The target was an EVE domain-containing protein from Serratia.

Target sequence: MNKTPFWILLAREGETTDGRYISAEKLIALAENYSCQRYQAIVRAGYDRKEYLVNLGNVIEVKSEVENDNVCLYALIEPNELWFNYRSRDYLERIQIFPAIEFVEESNALGKKRVDSSVVGVTLTDKPVIKNLQPLNKFMLME

Starting nanobody sequence: EVQLVESGGGVVQPGGSLRLSCVASRINFDSSIMAWYRQTPGNQRDWLATIRSSGKTNYADSVKGRFTVSRDNAKNTVYLQMNSLRPEDTALYYCRDLTTKYWGQGTLVTVSS

Predicted complex (target, then binder):
Amino acid sequence: MNKTPFWILLAREGETTDGRYISAEKLIALAENYSCQRYQAIVRAGYDRKEYLVNLGNVIEVKSEVENDNVCLYALIEPNELWFNYRSRDYLERIQIFPAIEFVEESNALGKKRVDSSVVGVTLTDKPVIKNLQPLNKFMLME
Amino acid sequence: EVQLVESGGGVVQPGGSLRLSCVASRINFDSSIMAWYRQTPGNQRDWLATIRSSGKTNYADSVKGRFTVSRDNAKNTVYLQMNSLRPEDTALYYCRDLTTKYWGQGTLVTVSS
Repeated sequence: MNKTPFWILLAREGETTDGRYISAEKLIALAENYSCQRYQAIVRAGYDRKEYLVNLGNVIEVKSEVENDNVCLYALIEPNELWFNYRSRDYLERIQIFPAIEFVEESNALGKKRVDSSVVGVTLTDKPVIKNLQPLNKFMLME
Repeated sequence: EVQLVESGGGVVQPGGSLRLSCVASRINFDSSIMAWYRQTPGNQRDWLATIRSSGKTNYADSVKGRFTVSRDNAKNTVYLQMNSLRPEDTALYYCRDLTTKYWGQGTLVTVSS
């Protein structure tokens, strides 16, 4: 049985830990372009390196907000049963887990008109590159 | 309801200049993030420039060095100064409040000989 959906802080504008920059207009476009009716992004454990990936839930909405002169991107997560069982309680008490946003840009096959970037997934990580995110551990320990 | 009203569009020769204005109402303008976009027929709206409540600005590469965004908080107004205009700058120009996501109605800029 799925739990009640909850909002997570998915990204913030600014410089990443690896020297890239996430712009406000990119985050706003990602929020505007996302429709789970068009493409259902999921939350996955780990990165895809030909290891098994666990589907932990759905991204059902993405929105942008302005907080303290800064644009933030939020995602509404509908967790599945595995969300609450993917890591032990002891692990979650020692290791902070963060979201890593996944998005792509698309162009049509003719290259004439581009579809702007949209969110295609969320991967969980203990080493986020986007600064000042909130740990997800409180949502994984909820009953 | 938020209202954003652009003005200052018109017809100008290549190499000319125009200043667009956008007067905002029913928003907390002093804390807003304002942006300019433009749109040509059959295409999506393209972002041009953003100005934050702090006054910090960002520009798309296509207009950097030619366009300048500024704001006057006393008048609830954001401006787009457009210099060295080219025929490819012909478009409908929109302002947008990135906080509330509202769009203006647009003002037409035509650059032709």

Every structure and binding effect described here was computed, not measured.

## Variant 1: T99->D

The swap T99->D in the binder's CDR3 weakened predicted binding. T99 had rested against the target's V66, and with aspartate the nanobody could not be placed reliably. A charge was probably unwelcome beside that hydrophobic side chain, especially on an already acidic surface. The starting design remained the parent sequence.

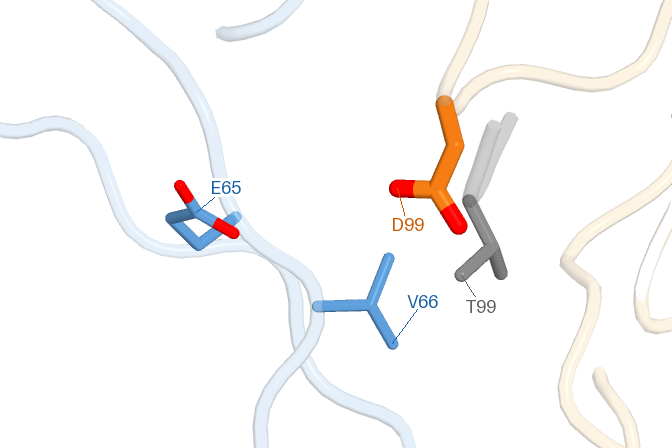
T99->D, with the old side chain in gray, the new one in orange, and target residues E65 and V66 in blue. Dashes in these pictures mark polar contacts in a single prediction; the text counts only contacts that most of the models share.

## Variant 2: R52->Y, S53->A, T99->N

Combining R52->Y and S53->A in CDR2 with T99->N in CDR3 improved predicted binding. R52 had formed a salt bridge with target E13, whereas tyrosine hydrogen-bonded to E13 and lay against both it and target D69. A53 kept the backbone hydrogen bond to D69 but lost serine's additional one, and the neutral N99 still touched target V66.

Elsewhere, binder I33 gained contact with D69, and binder K101 lost a hydrogen bond to target S64. The ring's extra packing may have outweighed the losses, though no swap was isolated. All three entered the parent sequence.

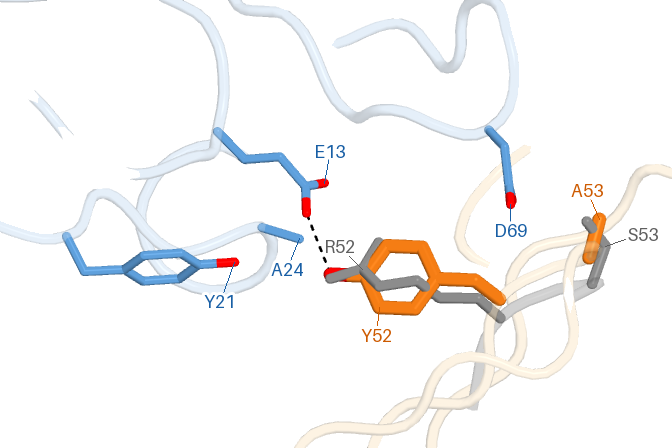
R52->Y and S53->A beside target residues E13, Y21, A24 and D69.

## Variant 3: I33->M, Y52->A, K101->H

With one swap per CDR, I33->M, Y52->A and K101->H, predicted binding was much weaker. In the parent sequence, I33 touched target V66 and D69, Y52 engaged target E13 and D69, and K101 hydrogen-bonded to the target backbone at S64. Losing the ring was a plausible cause, but the modelled complex was too uncertain to show new contacts.

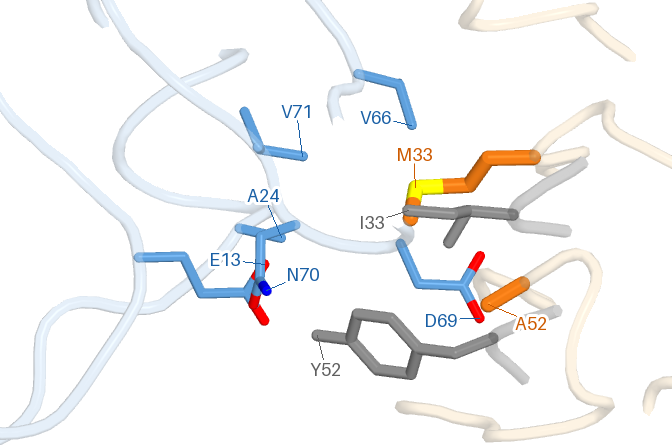
I33->M and Y52->A, with target residues including E13, V66 and D69.

## Variant 4: Y52->K, K56->V, K101->T

Y52->K and K56->V in CDR2, plus K101->T in CDR3, were expected to hurt binding badly. Binder K56 had only grazed target E13 and Y21, while Y52 and K101 had supplied hydrogen bonds and packing. No dependable binding mode emerged. Lysine at 52 could in principle have paired with E13, but that possibility did not rescue the combination.

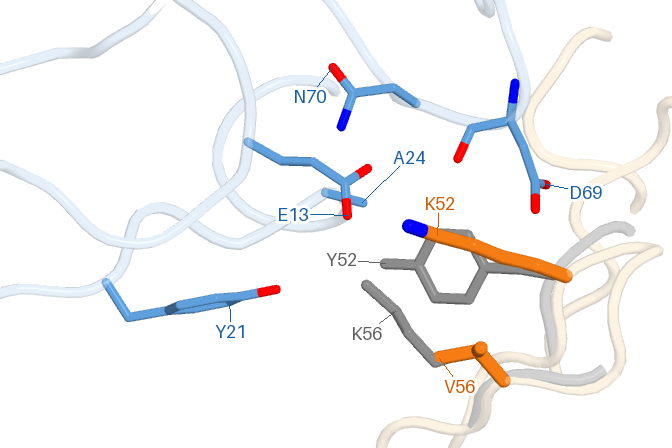
Y52->K and K56->V overlaid on the parent's pose, near target E13, Y21 and D69.

## Variant 5: Y52->N, K56->R, L98->H

The CDR2 swaps Y52->N and K56->R, together with L98->H in CDR3, sharply reduced predicted binding. Binder L98 had lightly brushed target I28 and V66, and the variant's own placement was unclear. Asparagine can hydrogen-bond but lacks tyrosine's reach and flat face, so it may have covered target E13 and D69 poorly.

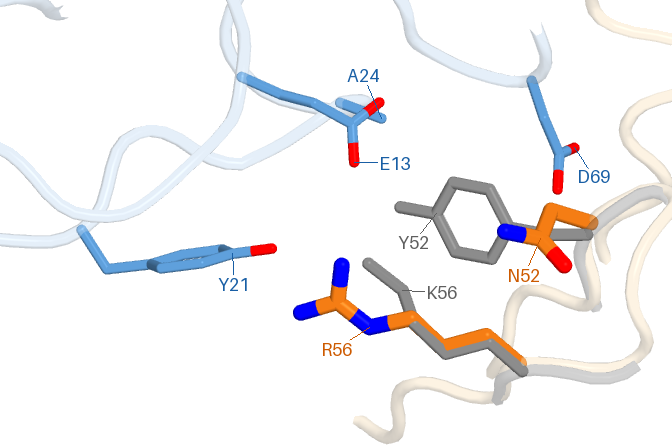
Y52->N and K56->R superimposed on the parent's pose, with target E13, Y21 and D69.

## Variant 6: I33->M, Y52->A, A53->S

After I33->M in CDR1 and Y52->A and A53->S in CDR2, predicted binding was weaker. M33 kept contact with target V66 and traded target D69 for V71, while S53 restored its additional hydrogen bond to D69. However, A52 lost target E13 and scarcely reached D69, and binder K101 stopped packing against target S64. The new contacts apparently could not cover those losses, and the parent sequence stood.

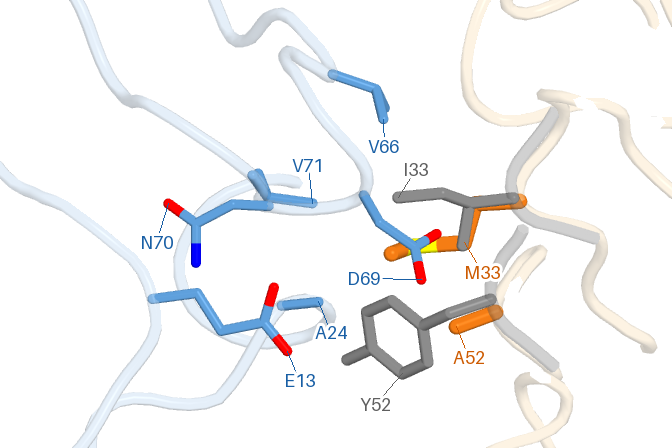
I33->M and Y52->A among target residues E13, V66, D69 and V71.

## Variant 7: I33->R, A53->Y, L98->Y

I33->R, A53->Y and L98->Y, one in each CDR, made predicted binding far weaker. Each put a larger side chain next to the target: 33 at V66 and D69, 53 at D69, and 98 near I28 and V66. Crowding, or a charge beside V66, may have been responsible, but there was no trustworthy complex to confirm either.

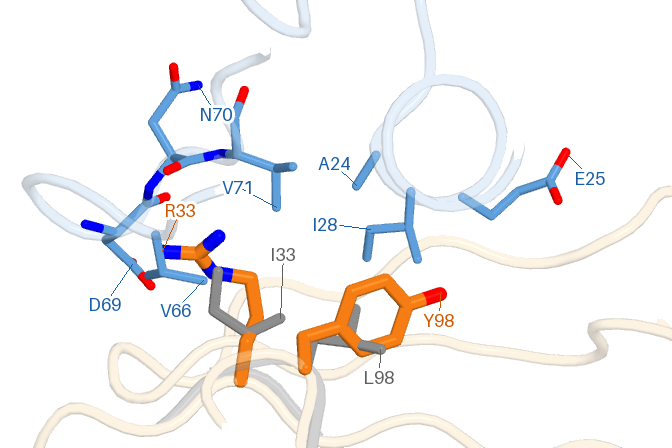
I33->R and L98->Y laid over the parent's pose, near target I28, V66 and D69.

## Variant 8: D30->S, I33->M, K101->H

Together, D30->S and I33->M in CDR1 and K101->H in CDR3 were expected to help binding. The longer, flexible methionine kept isoleucine's contacts with target V66 and D69 and also reached V71. H101 only skimmed target S64, giving up lysine's hydrogen bond, and binder position 30 made no lasting contact in either form.

Wider hydrophobic packing or the removal of an acidic residue could have explained the gain. The result also pointed to Y52->A as the likely problem in variant 3, which shared the other two swaps. This became the parent sequence.

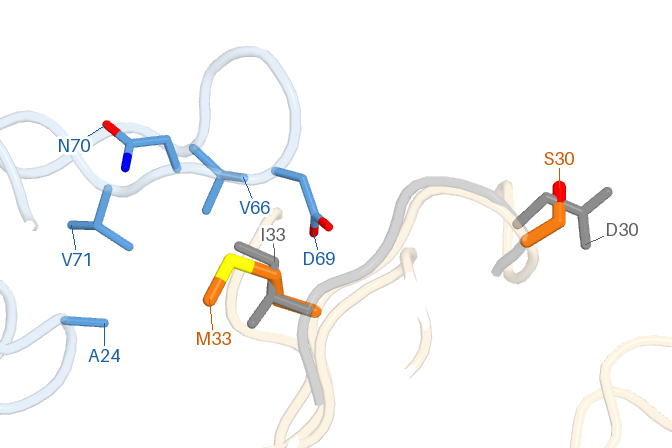
I33->M and D30->S, with target residues including V66, D69 and V71.

## Variant 9: L98->M, N99->V, H101->T

Three CDR3 swaps, L98->M, N99->V and H101->T, greatly reduced predicted binding. L98 had leaned on target I28 and N99 on target V66, with H101 just reaching target S64. The variant could not be positioned with confidence, so the contacts left the cause unexplained.

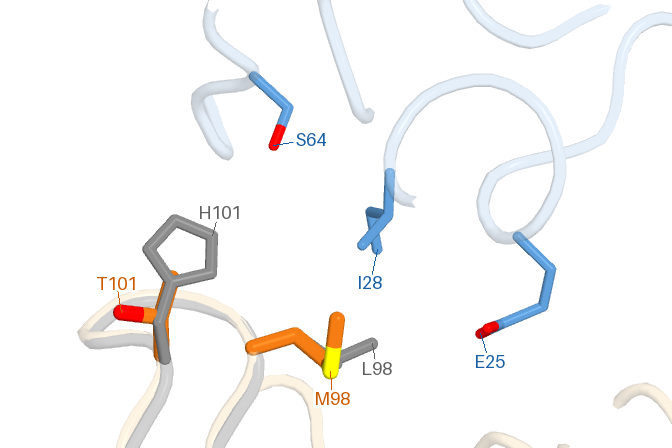
L98->M and H101->T overlaid on the parent's pose, beside target E25, I28 and S64.

## Variant 10: S32->N

The single CDR1 swap S32->N gave stronger predicted binding and joined the parent sequence. Neither residue touched the target consistently, so contacts did not explain the gain. An indirect effect on the loop, which held M33 next door, was one possibility.

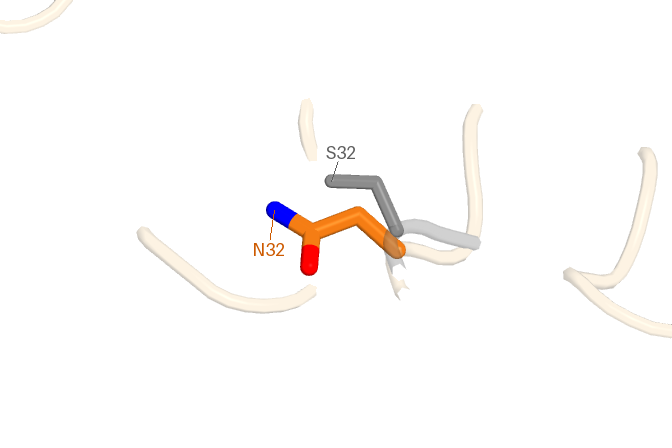
S32->N, with no target residue close enough to be drawn.

## Variant 11: N28->I, Y52->A, N58->S

When N28->I in CDR1 accompanied Y52->A and N58->S in CDR2, predicted binding fell steeply. Binder N28 had no stable contact, but N58 had hydrogen-bonded to target E25 and Y52 to target E13. No reliable arrangement was found, which fitted the earlier results without the tyrosine, although the other swaps could have contributed.

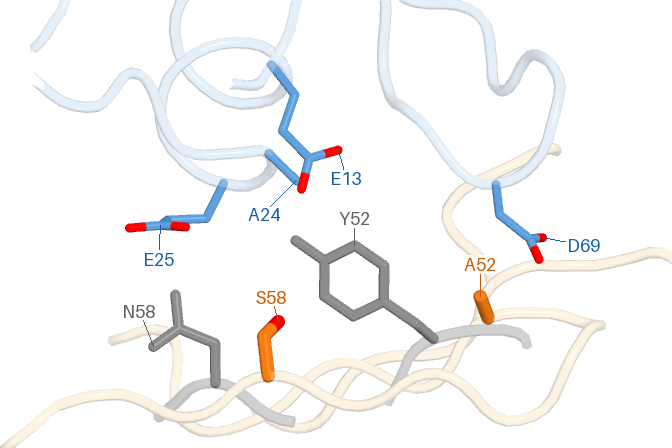
Y52->A and N58->S with target residues E13, A24, E25 and D69.

## Variant 12: K56->G

On its own, K56->G in CDR2 left predicted binding much weaker. In this parent sequence the lysine hydrogen-bonded to target Y21, whereas glycine made no persistent contact. Losing that bond probably mattered, and glycine may also have loosened the loop carrying Y52.

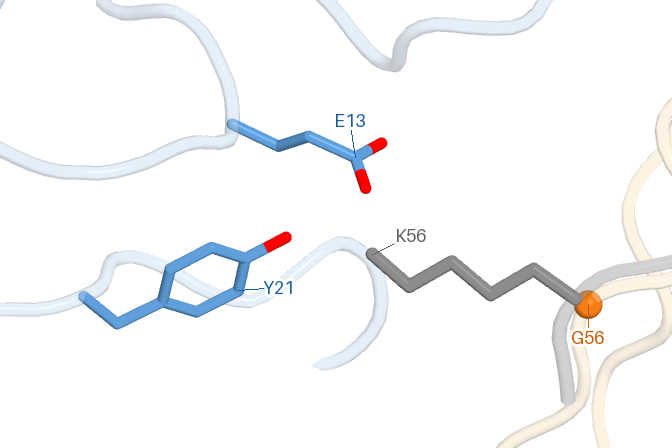
K56->G beside target residues E13 and Y21.

## Variant 13: T50->H, Y52->H, R96->L

T50->H and Y52->H in CDR2, with R96->L in CDR3, were expected to hurt binding severely. All three original residues had engaged target glutamates: T50 and Y52 through hydrogen bonds to E25 and E13, and R96 through a salt bridge to E32. The new contacts could not be resolved. Leucine cannot form a salt bridge, but its share of the loss was unknown.

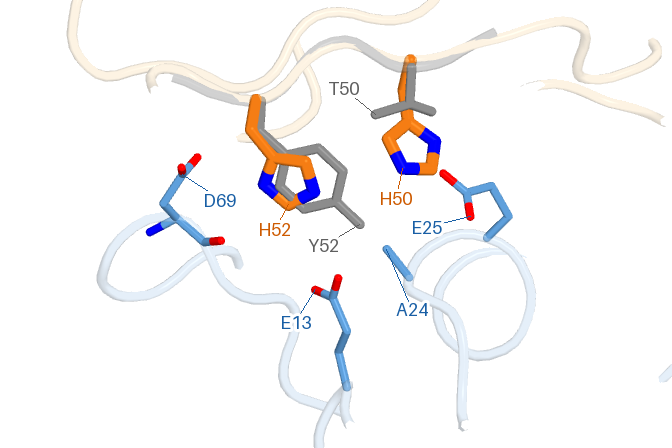
Y52->H and T50->H superimposed on the parent's pose, near target E13, E25 and D69.

## Variant 14: S31->K, T50->I, N58->T

With S31->K in CDR1 and T50->I and N58->T in CDR2, predicted binding improved. The hydrogen bonds from T50 and N58 to target E25 both disappeared, and I50 packed against that glutamate instead. Neither T58 nor position 31, before or after, held a steady contact.

Exposed hydrogen bonds compete with water, so packing may have been worth more here. K31 might also have added long-range attraction to the acidic site. The three swaps were carried forward together.

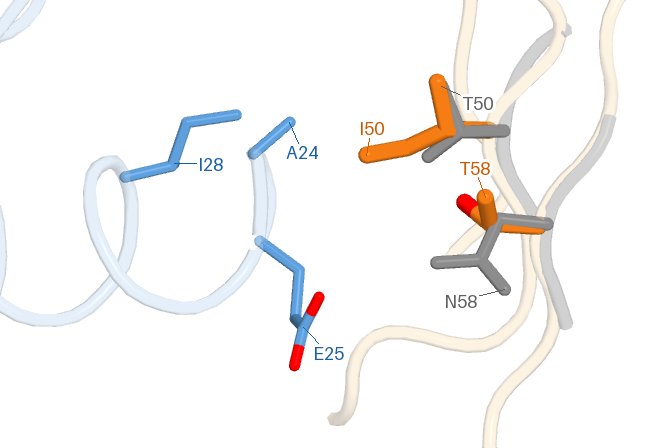
T50->I and N58->T beside target residues A24, E25 and I28.

## Variant 15: Y52->A

Made alone, the CDR2 swap Y52->A strongly reduced predicted binding. Alanine lost both the hydrogen bond and the packing with target E13, and kept only a glancing contact with target D69. This isolated the tyrosine's importance, which the combined swaps had only suggested, and Y52 stayed.

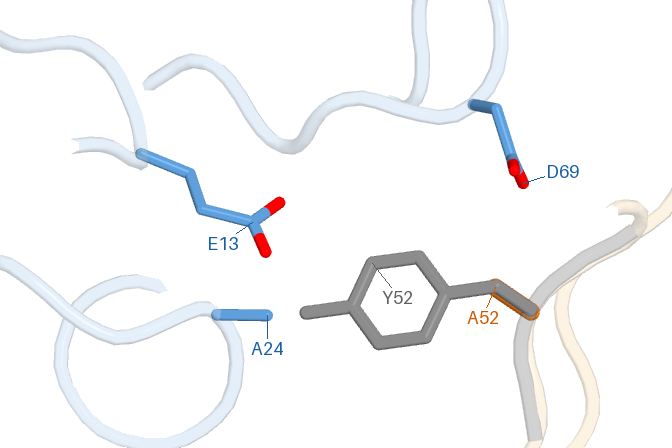
Y52->A with target residues E13, A24 and D69.

## What the predictions favored

Variant 14 was the best design overall, with a confidently modelled interface and far stronger predicted binding than the start.

Final sequence: EVQLVESGGGVVQPGGSLRLSCVASRINFSKNMMAWYRQTPGNQRDWLAIIYASGKTTYADSVKGRFTVSRDNAKNTVYLQMNSLRPEDTALYYCRDLNTHYWGQGTLVTVSS

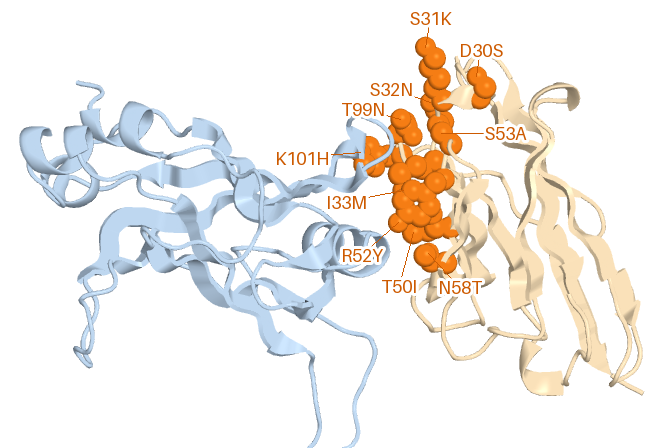
The final complex, with the target in pale blue, the binder in pale orange, and side chains changed from the start as orange spheres.

The predictions favored a binder that met this target's acidic residues with packing as well as polar bonds. In CDR2, that meant tyrosine at 52 against target E13 and D69, and lysine at 56 reaching target Y21, both supported by single swaps. The small A53 and S54 hydrogen-bonded to target D69, while I50 and framework W47 covered target E25, and R96 paired with target E32.

Hydrophobic side chains suited binder positions 33 and 98, with methionine against target V66 and V71 and leucine against target I28. Neutral, polar N99 sat on V66, and H101 hydrogen-bonded to the target's S64 backbone in the final model.

The clearest things to avoid were alanine at 52, glycine at 56 and aspartate at 99. Other replacements for Y52, removal of R96, and added bulk across 33, 53 and 98 were also disfavored, though only tested in combinations.